Mutating a minibinder against an RloB-like protein

The target is an RloB-like protein from Spirochaetota, or one domain of it: MARKRISQQPRQTILLVTATEAEALYFSQMRKDCRYSNMTVVWEQDCKDLSALINLASRMRNAGNYSSVWVVFGLADLGVSPEQVSKLLAHAEQKKVKLAWNNPSLPLWYLLHLQAPKGFVQDPNMIESALAKQFPSFSSDASYLLGDGMNLHLRLYSAKSKAAVNASSYNALVAGKLGLAPTNIVGMLNDITEICGLADLTHNQKQLGLNKKNG

The starting binder has 68 residues: MSFDLAEFLRSIAEQINELRREARRTGDKEGFRRRAEEVIEEYYRRSGIKIFPSLDVEELERDEEEAR

Structure prediction before any mutation:
């Protein structure tokens, strides 16, 4: 029998409450690909109100006793401005809910795996067009992630460190113009690593282009 | 929201954990995934809330806290 762990603290858990099904599907791919067994992803249909998502996440935190809770959203998906997000940061903090956003939406994070934008990009269609060059059937709809994009997280994984650097560069480029960094997804990814540990991709070595190693 | 969220989370977790325990006894990992997805879809249809839990059969050994 495996050695009994010395448990002085409860196992930490993390909850992601997403504004869209596409966000939930992407982070569910991440959960599966990295074997983040203590991460839970939830999506509520038809919730377009950031304050309502924060309140739901807070209630779920208490009901499920989660150690860390994030609301994940795109500003364009919820129709909110950077100013509106900034005004809700204190409210979220008071409820012990963290906010992870992309402006305009999650496809920005995918694009950052490929390049850092050279100027502010507000138009989701421009982001989709750029992504379609690498992923010809790309769409921001959940249907893409259920079909041709079912392994998108894994296909992007080798560029994850590059994406973080590009996010930092892009945030620095546009932060003064917007009053809010266009993405803080990296902060959430760091928290996921802290709570879930290092990614375990051993069951995906073939797709990552890694040969099976002896020993 | 008027329905009992804590009971919702507990109920779906219990059903998935029951399926996982059965899969551990039988070795049927694909059957677990399929049946767990059916439970998730039923709860989604009733509530509008879709949960994306672990579908790893071995998670029960590490998730004792979730059963409480």
């Amino acid at each position: 029998m495996a050695r009994k762990r010395i448990s002085q603290q409860p196992r930490q858990t993390i909850l992601l409450v997403t504004a869209t099904e596409a966000e939930a599907l992407y982070f569910s791919q991440m959960r599966k690909d990295c074997r983040y067994s203590n991460m839970t992803v939830v999506w509520e249909q038809d919730c377009k109100d950031l304050s309502a998502l924060i309140n739901l996440a807070s209630r779920m935190r208490n009901a499920g006793n989660y150690s860390s809770v994030w609301v994940v959203f795109g500003l364009a998906d919820l129709g909110v401005s950077p100013e509106q997000v900034s005004k809700l940061l204190a409210h979220a903090e008071q409820k012990k809910v963290k906010l992870a956003w992309n402006n305009p939406s999650l496809p920005l994070w995918y694009l950052l795996h490929l390049q850092a934008p050279k100027g502010f990009v507000q138009d989701p269609n421009m982001i989709e067009s750029a992504l379609a060059k690498q992923f010809p059937s790309f769409s921001s709809d959940a249907s893409y992630l259920l079909g041709d994009g079912m392994n998108l997280h894994l296909r992007l994984y080798s560029a994850k460190s590059k994406a973080a650097v590009n996010a930092s560069s892009y945030n620095a480029l546009v932060a003064g113009k917007l009053g809010l960094a266009p993405t803080n997804i990296v902060g959430m990814l760091n928290d996921i690593t802290e709570i879930c540990g290092l990614a375990d991709l051993t069951h995906n070595q073939k797709q990552l282009g890694l040969n099976k190693k002896n020993g | 929201m008027s329905f009992d969220l804590a009971e919702f989370l507990r109920s779906i977790a219990e059903q998935i954990n029951e399926l996982r325990r059965e899969a551990r006894r039988t070795g049927d990992k694909e059957g677990f995934r399929r049946r767990a997805e059916e439970v998730i879809e039923e709860y989604y249809r009733r509530s509008g809330i879709k949960i994306f839990p672990s579908l790893d059969v071995e998670e029960l050994e590490r998730d004792e806290e979730e059963a409480r």

Binder residues 48 to 52 pair, backbone to backbone, with the target strand at Val41, Trp43 and the adjoining Gln45. The binder's first helix rests against target Arg59, Met60 and Ala63, while its Asp56, Glu59 and Asp63 form salt bridges with target Arg35, Arg31 and Arg11, respectively. All structures and effects on binding here are a prediction model's presumably reasonable guesses, not measurements. Each mutant is made from, and compared with, the best design so far.

1. What does Gly48Asn + Ser54Asp do in the loops flanking the binder's strand? Result: Predicted binding is about unchanged, and the starting design stays. Asn48 keeps glycine's backbone hydrogen bond to target Gln45. Ser54 only grazed target Arg31 and Ser37, whereas Asp54 forms a salt bridge with Arg31. Binder Glu59 gains another with target Arg35, yet there is no net benefit.

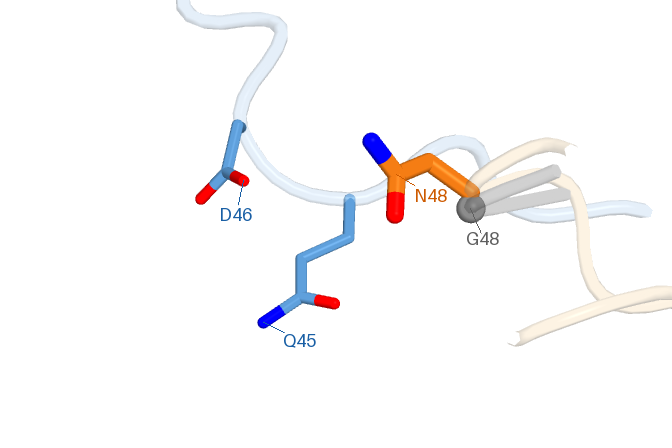
Gly48Asn beside target Gln45 and Asp46, with the old side chain gray, the new one orange and target residues blue. Dashes in these pictures mark polar contacts in a single prediction; some don't hold up in repeat predictions, and the text doesn't count them.

2. How does the loop mutant Ser54Gln + Asp56Gln fare? Result: It is a poorer predicted binder. Gln54 merely brushes target Arg31, and Gln56 trades the salt bridge with target Arg35 for contact with Lys32 as the binder shifts. The lost charge may have helped position this loop.

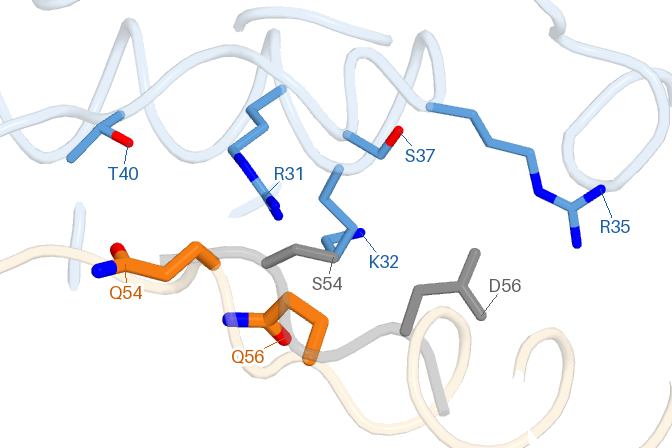
Ser54Gln + Asp56Gln near target Arg31, Lys32 and Arg35.

3. What follows from Phe52Asp + Arg62Tyr, in the strand and third helix? Result: The pair is predicted to weaken binding greatly. Phe52 lay against target Ala24, Ser28 and Val41, while Arg62 had no steady partner. The mutant cannot be placed reliably, perhaps because a charge is costly in that largely nonpolar patch.

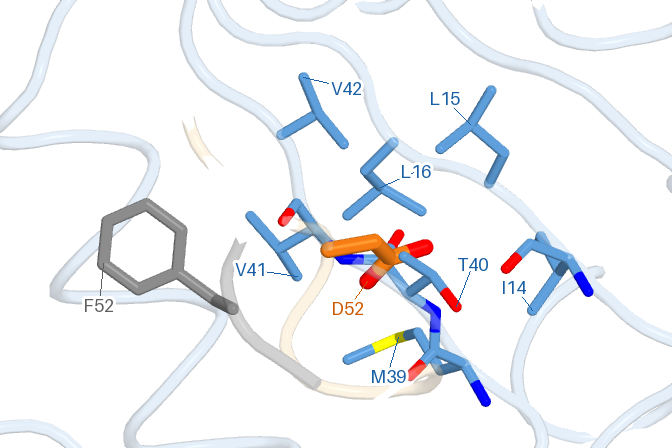
Phe52Asp laid onto the earlier pose, with target Met39, Thr40, Val41 and Val42.

4. What about two leucines, Gly48Leu + Phe52Leu? Result: By the model, this mutant is far less likely to bind. Both original residues made backbone hydrogen bonds, to target Gln45 and Val41, and now no dependable arrangement emerges. Losing either glycine's flexibility or the aromatic ring could be responsible.

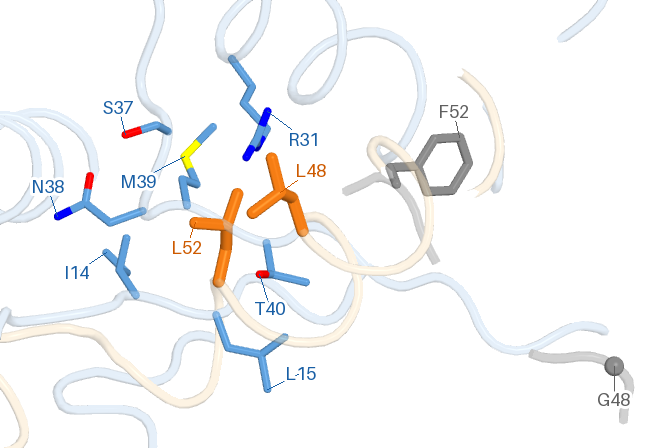
Gly48Leu + Phe52Leu laid onto the earlier pose, with target Arg31, Ser37, Met39 and Thr40.

5. How does the first helix take Ala6Ser? Result: The mutant is about as likely to bind, by the model, and is not kept. Serine retains alanine's contact with target Ala63 and hydrogen-bonds to its backbone, while binder Glu66 gains a salt bridge to target Arg11. Such polar bonds may only repay the cost of displacing water.

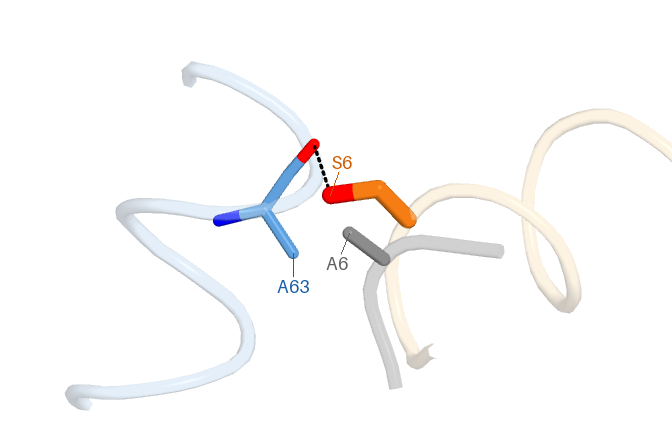
Ala6Ser beside target Ala63.

6. What happens with Glu59Ala, in the third helix? Result: It is predicted to bind much more tightly and becomes the best design so far. Glu59 formed a salt bridge with target Arg31 and touched Ser37. Alanine has no steady contact, and binder Ala6 also eases away from target Ala63. These losses do not explain the gain. Possibly Arg31 is freed for a better role, since it now hydrogen-bonds to the backbone of binder Phe52.

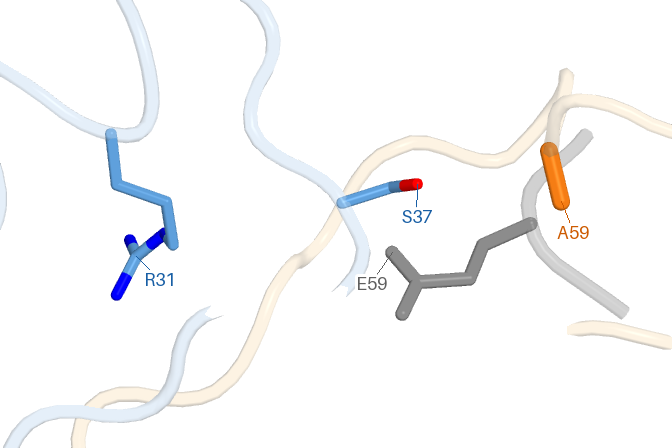
Glu59Ala near target Arg31 and Ser37.

7. With Ala59 carried forward, what does Pro53Asn do just past the strand? Result: It is predicted to destabilize the complex severely. Proline's backbone accepted a hydrogen bond from target Arg31, but the mutant's placement is uncertain. A small polar side chain may suit this loop position poorly.

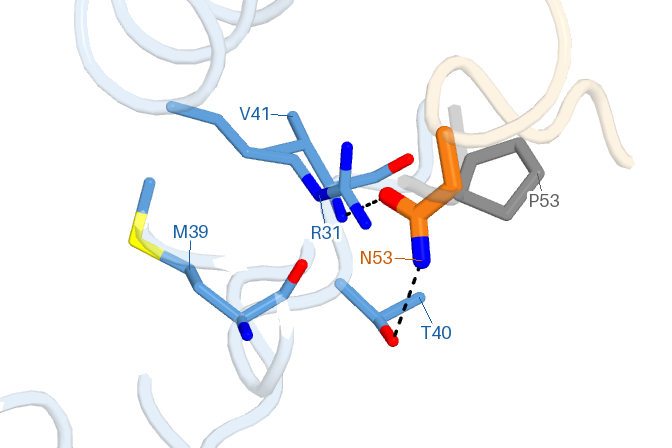
Pro53Asn with target Arg31, Met39, Thr40 and Val41.

8. How does the strand respond to Lys50Tyr? Result: The mutant is a far poorer predicted binder. Lys50 shared a backbone hydrogen bond with target Trp43, and with tyrosine the model finds no convincing fit. Lysine's charge may matter, as it paired with target Glu21 in the starting design, although that bridge is absent from the best design so far.

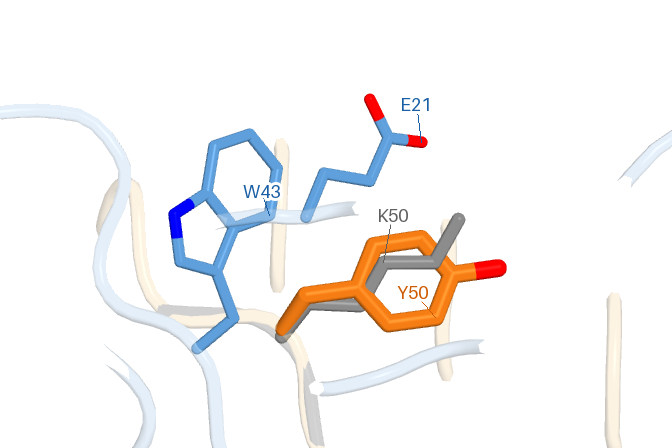
Lys50Tyr near target Glu21 and Trp43.

9. What comes of two polar mutations, Gly48Ser + Phe52Asn? Result: Much weaker binding is predicted. Gly48 bonded to target Gln45, and Phe52 nestled among target Ala24, Leu25, Ser28 and Val41. No trustworthy complex remains. Asparagine probably cannot fill the ring's place, though serine may share the blame.

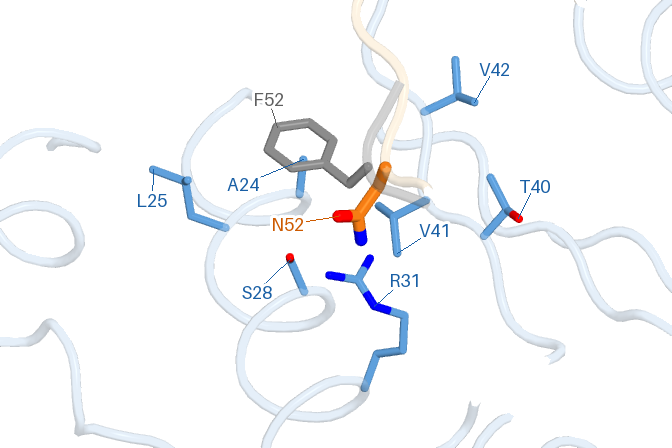
Phe52Asn laid onto the earlier pose, with target Ala24, Leu25, Ser28 and Val41.

10. What does swapping isomers, Ile51Leu, do in the strand? Result: It makes the design far less likely to bind, by the model. Ile51 pressed against target Val42, whereas the leucine mutant has no reliable docking position. Side chains branched at the beta carbon favor strands, which may be what leucine lacks.

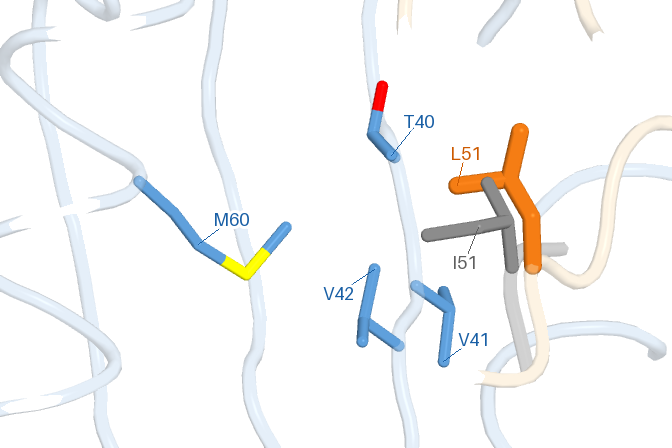
Ile51Leu with target Thr40, Val41, Val42 and Met60.

11. Where does Ala6Arg + Pro53Ile lead? Result: The pair is predicted to strengthen binding, and both mutations join the best design so far. Arg6 rests against target Ala63, which alanine only skimmed. Ile53 keeps the backbone hydrogen bond to target Arg31 and adds contact with Thr40, whose methyl group plausibly suits a nonpolar neighbor. Neither mutation is tested alone, so the credit cannot be divided.

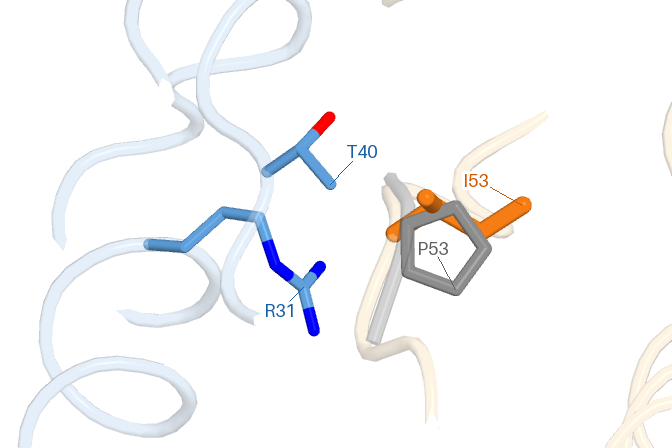
Pro53Ile beside target Arg31 and Thr40.

12. What is the effect of Phe52Leu + Ala67Val? Result: A large destabilization of the complex is predicted. Ala67, near the binder's end, had no steady target contact, whereas Phe52 met target Ala24, Leu25, Ser28 and Val41. The model cannot settle on a placement. Leucine at 52 is the likelier cause, suggesting that hydrophobicity without the flat ring is insufficient.

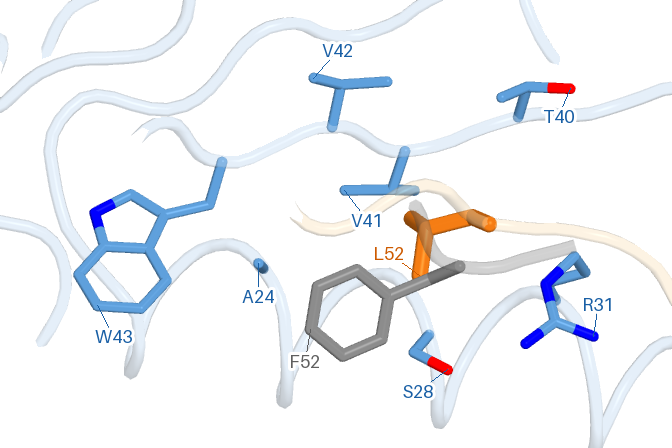
Phe52Leu laid onto the earlier pose, with target Ala24, Ser28 and Val41.

13. How does Arg62Phe play out in the third helix? Result: This mutant is predicted to bind more weakly. Arg62 by now sat near the like-charged target Arg35 but formed a salt bridge with target Asp200. Phenylalanine touches target Thr13 instead, and binder Asp63 loses its bonds to target Arg11 and Ser37. The polar network seems worth more than the relief from repulsion.

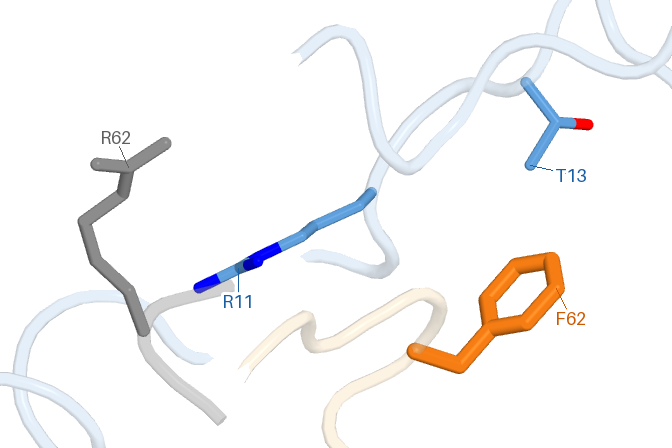
Arg62Phe near target Arg11 and Thr13, with the old binder laid onto the new pose.

14. What should we expect from Arg6Glu + Ile51Val? Result: It is a poorer predicted binder. Glu6 still meets target Ala63 and Val51 still meets target Val42, so the contacts offer no explanation. The reversed charge or valine's smaller size could each contribute.

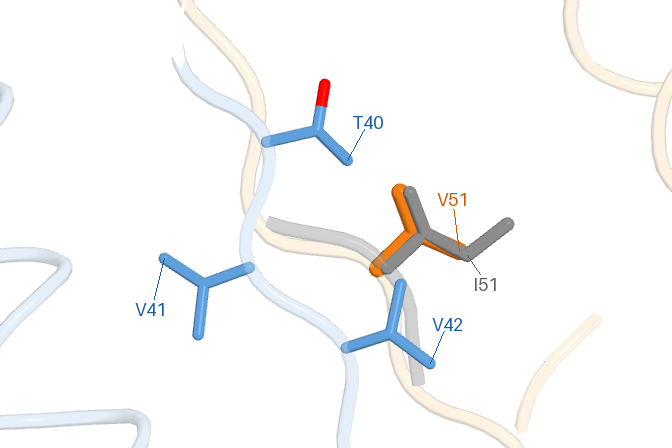
Ile51Val with target Thr40, Val41 and Val42.

15. How does Ile53Phe + Ala67Val compare? Result: It is predicted to weaken binding sharply. Phe53 keeps the backbone bond to target Arg31 but loses contact with Thr40, and binder Asp63 lets go of target Arg11 and Ser37. Position 67 still has no steady partner, so the bulky ring is the more probable culprit, though valine is not cleared.

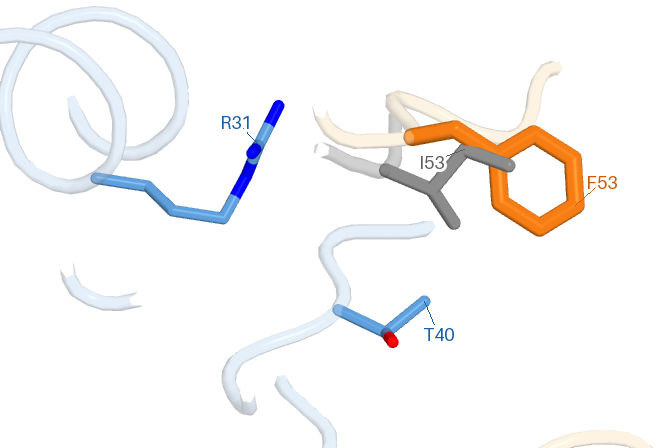
Ile53Phe beside target Arg31 and Thr40.

16. What does Ile49Thr do at the start of the strand? Result: By the model, binding becomes far less likely. Ile49 lay along target Glu44, and the mutant's position is unresolved. Threonine keeps beta branching but is smaller and polar, so nonpolar bulk appears to matter here.

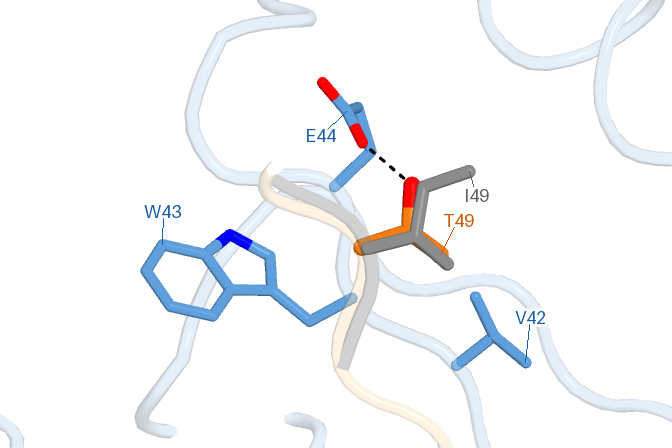
Ile49Thr with target Val42, Trp43 and Glu44.

The best design overall carries Ala6Arg + Pro53Ile + Glu59Ala and is a far better predicted binder than the start, with a confidently modelled interface: MSFDLREFLRSIAEQINELRREARRTGDKEGFRRRAEEVIEEYYRRSGIKIFISLDVEALERDEEEAR

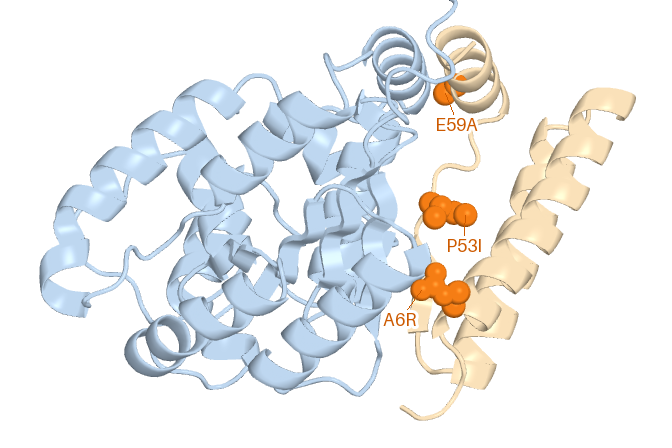
The final complex, with the target pale blue, the binder pale orange and the side chains of Ala6Arg + Pro53Ile + Glu59Ala as orange spheres.

What, then, does this target want? The predictions favor a binder strand paired with target residues 41 to 45, carrying nonpolar, beta-branched Ile49 and Ile51, lysine at 50, and an aromatic Phe52 against target Ala24, Leu25, Ser28 and Val41. Binder Leu5 and Leu9 cover target Met60, and binder Tyr44 meets target Trp43 and Gln45, though none of these three is varied.

Around that core, the predictions favor alanine over glutamate at binder position 59, Arg6 together with Ile53, and charged Asp56, Arg62 and Asp63 facing target Arg35, Asp200 and Arg11. They disfavor asparagine at 53, probably phenylalanine there too, and every mutant tried that alters the strand, even conservatively. Avoid judging a design by its salt bridges alone: extra ones bring no predicted gain here, while the largest gain comes from a mutation that removes one.